Scientist: The target is thymidylate synthase: MEYNILQLSNRQELRTWLSENCTCENSCWVCVSMKPSPGTLCYLDVVEECLCFGWIDTTRKKLPDGKLIQRLTPRSKNSKWSELNKERVRRLEKLGFMTDEGRKRLPDMSLDFVIDE

The starting design is a 75-residue minibinder: MSPELRRLRAEAKQLNAEARRNSPSEVFHRDLARMEQRRRNAVERAATARSPAEKERNQQVLRDMIEELRLILRH

Predicted structure:
Amino acid sequence: MEYNILQLSNRQELRTWLSENCTCENSCWVCVSMKPSPGTLCYLDVVEECLCFGWIDTTRKKLPDGKLIQRLTPRSKNSKWSELNKERVRRLEKLGFMTDEGRKRLPDMSLDFVIDE
Amino acid sequence: MSPELRRLRAEAKQLNAEARRNSPSEVFHRDLARMEQRRRNAVERAATARSPAEKERNQQVLRDMIEELRLILRH
């Protein structure tokens, strides 16, 4: 077993790593969980940070000690987009969390801005 | 409400509730509460949709949510 797992303690550390590495790295692994604990990230937060930088969660694996690790990679040009993730992107854009790198990877979709309301 | 929308609503609601029981922390409650609100919004939009395309998009949000919740619950 040879997994290079990032040692991240919280969502902000993942955001920092992606901001520095999302254009020059091909993958990473992070520990995820359904409840926060030292050394793991909330899976749903990982999904959102990946969307902000044009990355995606791919392979998940369970380690012998019961920890879950999640592989993260850049989205391919032909990546399939769920309607749920499109709604996540619209919210993340409205809140100001999307980056230019994330926007480059979006499919043809409307971003829902509150302009006249 | 159509029979398909009623079925999707029931299944997504059941899976939301199951995920909440398996994730008792307040941090996960916030994330799961957001998903529950998305479920309610998608159901309402599908039920009041003015076009078949709008209805289908919102039903697809529910199908995507069901798939994701099943993956979350299988670990």
């Amino acid at each position: 077993m040879e997994y290079n797992i990032l040692q991240l303690s919280n969502r902000q550390e993942l955001r920092t790593w992606l901001s520095e590495n999302c254009t020059c790295e091909n993958s990473c692994w992070v520990c995820v969980s359904m409840k926060p604990s030292p050394g793991t990230l909330c899976y749903l937060d990982v999904v959102e940070e990946c969307l902000c930088f044009g990355w995606i969660d791919t392979t998940r694996k369970k380690l012998p000690d019961g920890k879950l690790i999640q592989r993260l990679t850049p989205r391919s040009k032909n990546s399939k987009w769920s309607e749920l993730n499109k709604e996540r992107v619209r919210r993340l854009e409205k809140l100001g969390f999307m980056t230019d790198e994330g926007r480059k990877r979006l499919p043809d979709m409307s971003l829902d801005f509150v302009i006249d309301e | 409400m159509s029979p398909e929308l009623r079925r999707l609503r029931a299944e997504a609601k059941q899976l939301n509730a199951e995920a909440r029981r398996n994730s008792p922390s307040e941090v996960f409650h916030r994330d799961l509460a957001r998903m529950e609100q998305r479920r309610r919004n998608a159901v309402e939009r599908a039920a009041t949709a003015r076009s078949p395309a709008e209805k289908e998009r919102n039903q697809q949000v529910l199908r995507d949510m069901i798939e994701e919740l099943r993956l979350i619950l299988r670990h």

Where do they meet?

Colleague: The binder's second and third helices lie against target helices carrying L44, D45, E83, L84, E87, R88 and R91, a mix of hydrophobic and charged residues. The target's M34 to P36 loop and strand residue L68 extend the site. All structures and outcomes here are computed, not measured.

Scientist: Binder D64, on helix 3, rests against target S82 and L84 and hydrogen-bonds to the backbone of E83 and L84. Is the D64Y design a stronger binder?

Colleague: No, it's predicted to be far weaker than the start. Y64 has no reliable placement, but a bulky ring probably cannot reproduce aspartate's short-range backbone bonds.

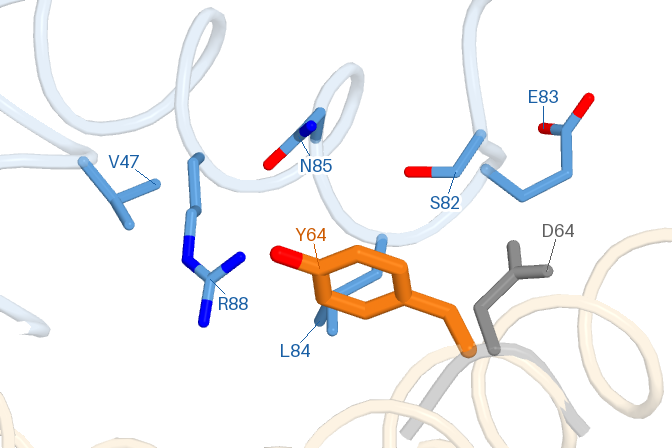
D64Y overlaid on the earlier pose near target S82, E83 and L84, with the old side chain gray, the new one orange and target residues blue. These views use one predicted model apiece and draw its polar contacts as dashes; some don't hold up in repeat predictions, and the text doesn't count them.

Scientist: Does D64R, replacing the same backbone-bonding aspartate, show enhanced affinity?

Colleague: No, predicted affinity is greatly diminished, and the pose is uncertain. Backbone NH groups need an acceptor, which arginine's side chain lacks, so those bonds are probably lost.

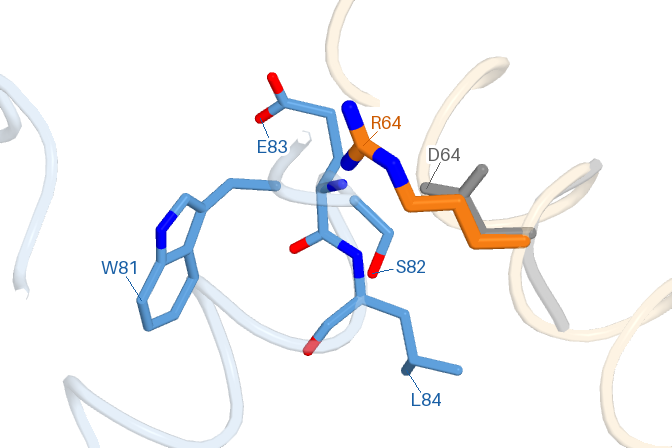
D64R overlaid on the earlier pose near target W81 through L84.

Scientist: Binder R57, also on helix 3, only grazes target E83. Which binds more strongly, R57G or the start?

Colleague: The start, by a wide computed margin. The variant has no dependable pose. So slight a contact hardly explains that; glycine may destabilize the helix, or the lost positive charge may matter.

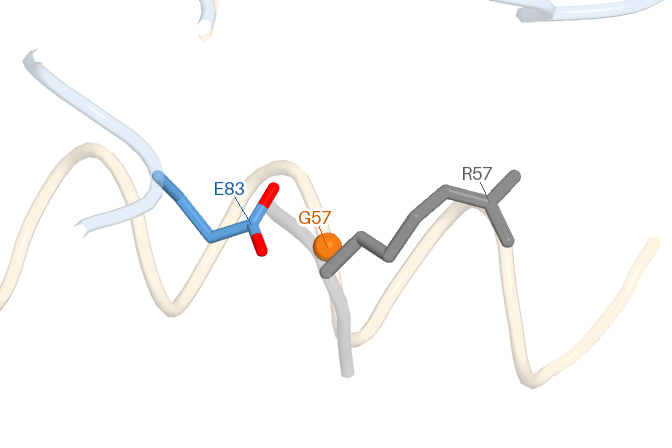
R57G beside target E83.

Scientist: V61, on binder helix 3, sits against target E83 and E87. Is V61K expected to enhance or reduce affinity?

Colleague: It's expected to reduce it sharply, leaving no trustworthy contacts. Lysine complements glutamate in charge, but this spot may only have room for something compact.

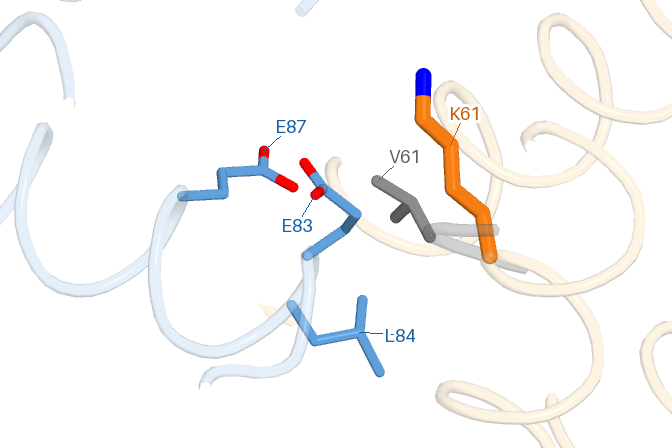
V61K with target E83, L84 and E87.

Scientist: On helix 2, binder R45 forms a salt bridge with target E87. If R45A were the only difference, would binding remain the same?

Colleague: No, it's predicted to fall steeply, and the docking becomes uncertain. Alanine cannot form that bridge, which is the likely cost.

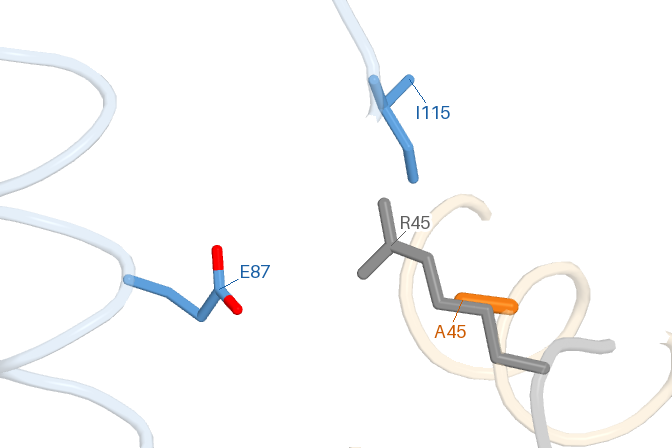
R45A near target E87 and I115.

Scientist: Is R45Q, which puts a polar side chain in place of that bridging arginine, expected to increase affinity?

Colleague: No, a large decrease is expected, again without a clear pose. Together, the two changes suggest that target E87 needs a partner with arginine's charge or reach.

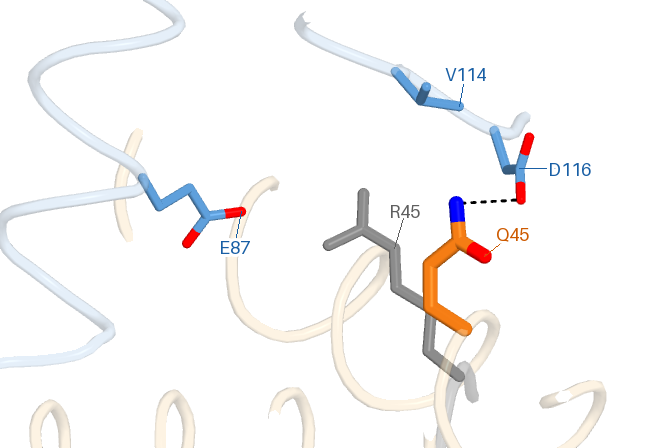
R45Q near target E87, V114 and D116.

Scientist: Binder D31, on helix 2, touches target L44 and lies near the similarly charged D45. Is D31A a stronger binder?

Colleague: No, it's modelled as much weaker, with no settled arrangement. Any relief from repulsion is apparently outweighed by something aspartate provides.

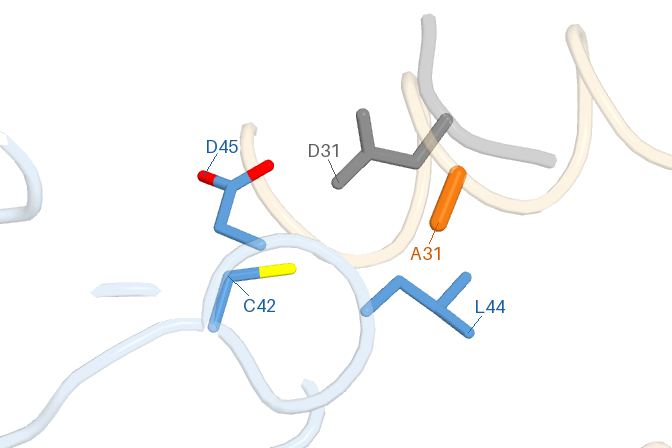
D31A overlaid on the earlier pose beside target C42, L44 and D45.

Scientist: M65, on binder helix 3, leans on target L84. Does M65F enhance affinity?

Colleague: No, computed affinity drops heavily, and the ring can't be placed with confidence. Flexible methionine may fit beside that leucine where rigid phenylalanine cannot.

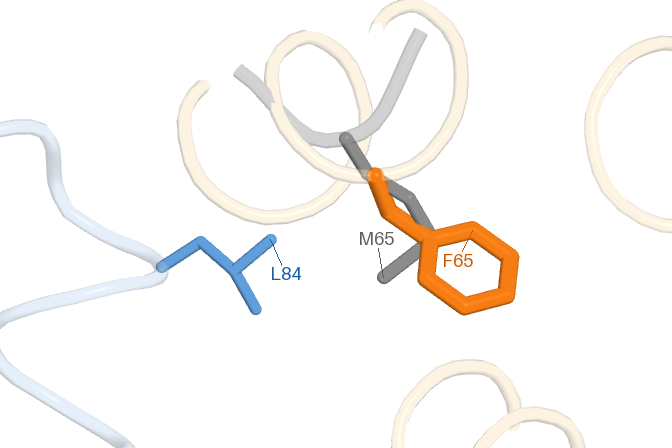
M65F beside target L84.

Scientist: Binder R38, on helix 2, sits near two other positive residues, target R88 and R91. How does R38K rank against the start?

Colleague: The start is predicted to bind far more strongly, and the variant's pose is unresolved. Lysine keeps the charge, so arginine's shape or hydrogen bonding may matter, though the contacts don't show why.

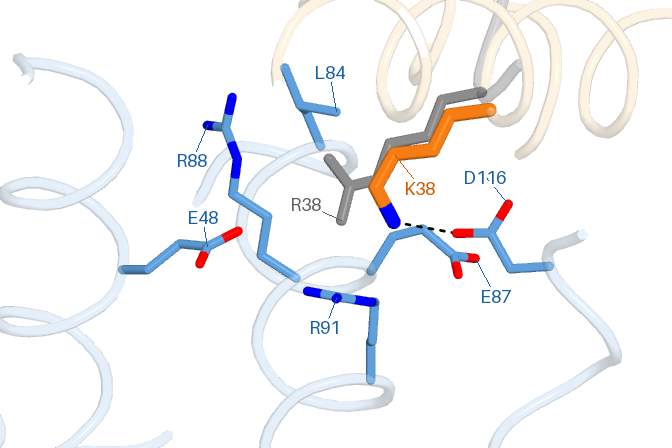
R38K among target E48, E87, R88 and R91.

Scientist: E68, on binder helix 3, makes a salt bridge with target R88. Should E68Q enhance or reduce affinity?

Colleague: A large reduction is expected, with no reliable geometry. Glutamine is about the same size, which points to the negative charge as the important feature.

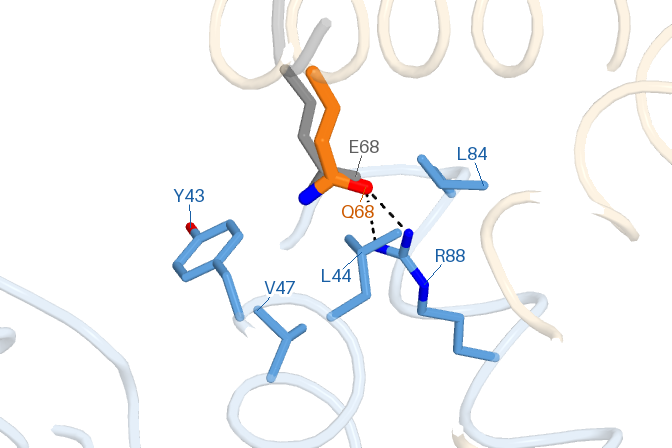
E68Q near target Y43, L84 and R88.

Scientist: Back at binder D64 and its bonds to the target backbone, would binding stay the same with D64W alone?

Colleague: No, modelled binding decreases greatly, with no convincing pose. Tyrosine, arginine and tryptophan all lose, consistent with a tight spot suited to a small acceptor.

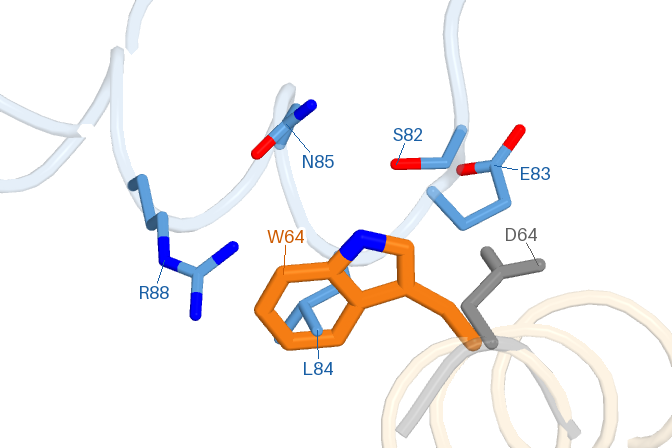
D64W overlaid on the earlier pose near target S82 through N85.

Scientist: D31R replaces the binder aspartate touching target L44 with a charge opposite to target D45. Is it expected to increase affinity?

Colleague: No, a steep decrease is expected. The pose is too uncertain to show a new salt bridge, and simple charge matching seems a poor guide here.

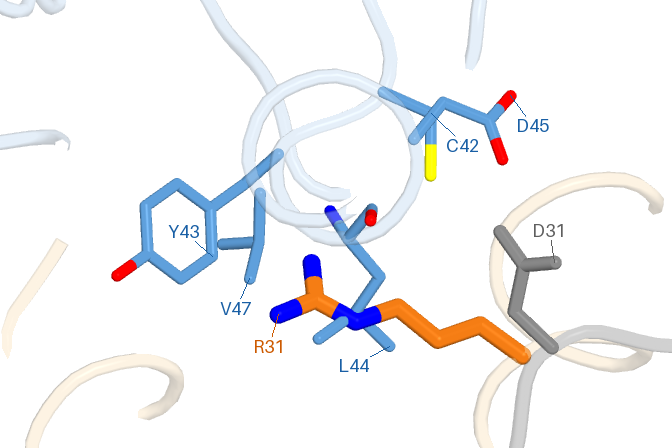
D31R overlaid on the earlier pose near target Y43, L44 and D45.

Scientist: Is D31L, with a hydrophobic side chain at that same contact with target L44, a stronger binder?

Colleague: No, it's predicted to be far weaker and has no clear placement. Small, positive and hydrophobic replacements all lose, suggesting a role for aspartate that its contacts don't reveal.

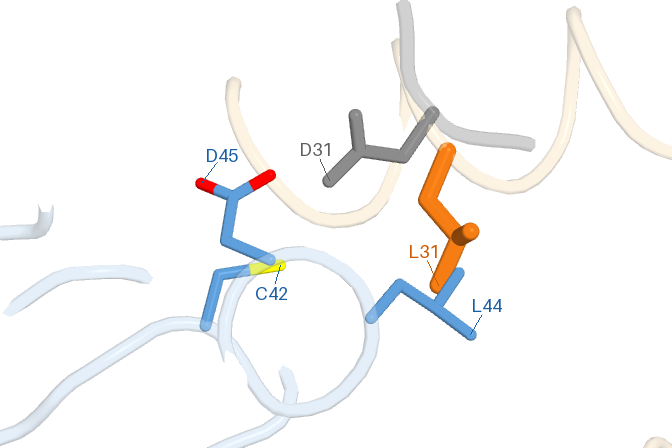
D31L overlaid on the earlier pose beside target C42, L44 and D45.

Scientist: Binder V27, on helix 2, just brushes target P36. Does V27L show enhanced affinity?

Colleague: No, predicted affinity is diminished, so the start remains the best design so far. L27 holds no lasting target contact, although binder M35 gains one with target L84. The longer side chain may shift how the helix sits.

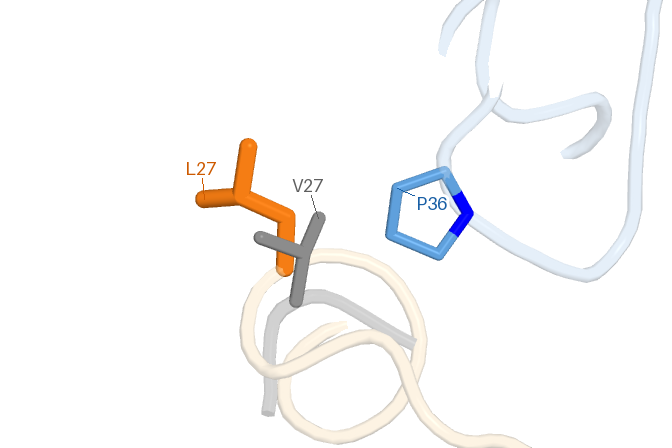
V27L beside target P36.

Scientist: H75, in the binder's terminal loop, lies against target M34 and L68. Which binds more strongly, H75N or the start?

Colleague: The variant appears far stronger in the predictions and becomes the best design so far. N75 only skims target M34, R60 and L68. Elsewhere, binder P24 meets target K35 and binder L32 meets target L44, while binder F28 leaves target K35 and binder R34 loses its salt bridge to target E48. The smaller end residue may let the whole binder settle differently.

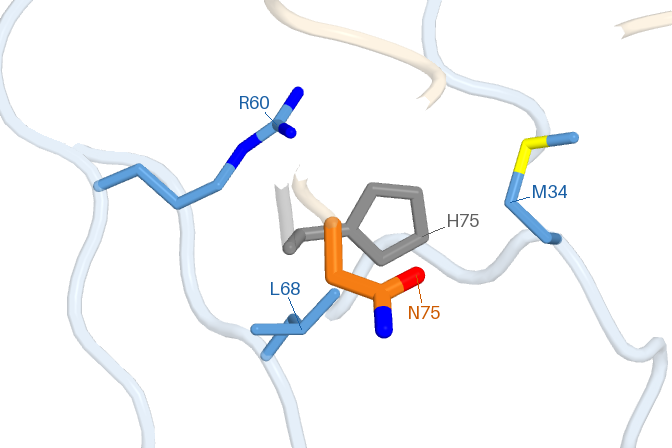
H75N with target M34, R60 and L68.

Scientist: With H75N carried forward, binder Q37 on helix 2 has no consistent target contact. Is Q37Y expected to enhance or reduce affinity?

Colleague: It's expected to reduce it greatly, so glutamine stays. Y37 finds no steady partner either. Binder R34 regains its bridge to target E48, and binder L32 loses target L44. The ring may disturb the seating, but local contacts don't explain the loss.

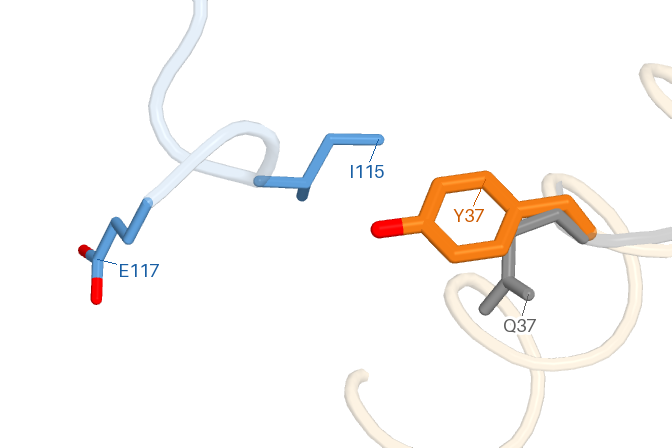
Q37Y near target I115 and E117.

Scientist: In the H75N design, binder R34 on helix 2 presses against target R91, positive beside positive. If R34V were the only difference, would binding remain the same?

Colleague: No, it's predicted to increase, and the change is kept. V34 still touches target R91, probably preserving packing without the repulsion. Binder R38 now rests on target E87 and R88, binder F28 trades target M34 and C42 for P36, and binder P24 leaves target K35.

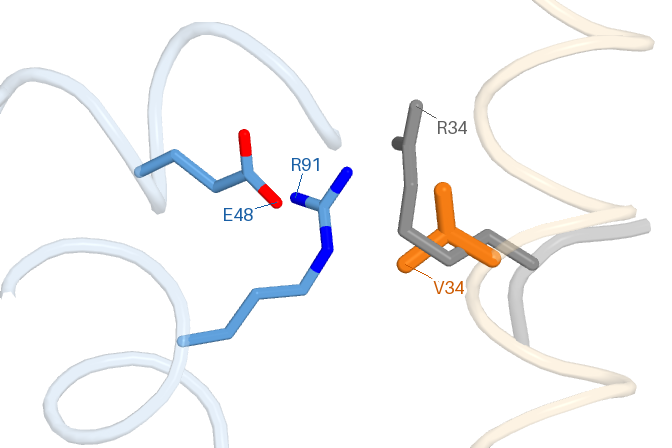
R34V with target E48 and R91.

Scientist: Which design is best overall?

Colleague: The one carrying H75N and R34V, with a confidently modelled interface and far better predicted binding than the start: MSPELRRLRAEAKQLNAEARRNSPSEVFHRDLAVMEQRRRNAVERAATARSPAEKERNQQVLRDMIEELRLILRN

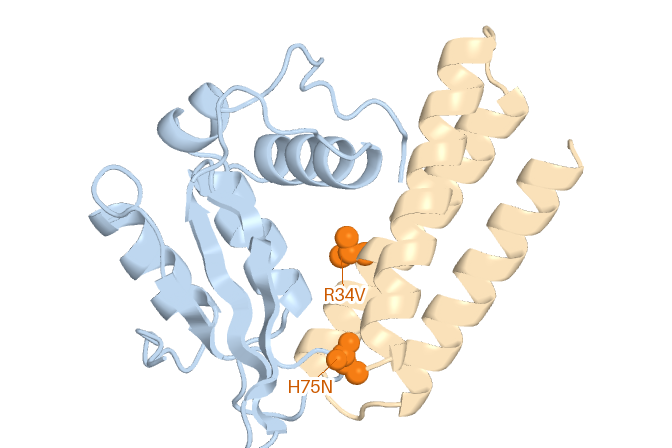
The final complex, with the target pale blue, the binder pale orange and the changed side chains, V34 and N75, as orange spheres.

Scientist: So what does this target want from a binder?

Colleague: The predictions favor a short acceptor, binder D64, at the backbone of target E83 and L84, and salt bridges from binder R45 and E68 to target E87 and R88, respectively. They favor compact binder V61 against the target's glutamates, uncharged binder V34 beside target R91, and asparagine over histidine at the binder's end. Hydrophobic binder residues F28, M35 and I72 cover target L44, though no design tests them directly.

They also favor keeping binder D31 and R38 despite nearby like charges. The changes they disfavor in the binder are bulky side chains at 64, aromatic rings at 37 or 65, leucine at 27, glycine at 57, lysine at 61, and neutralizing R45 or E68.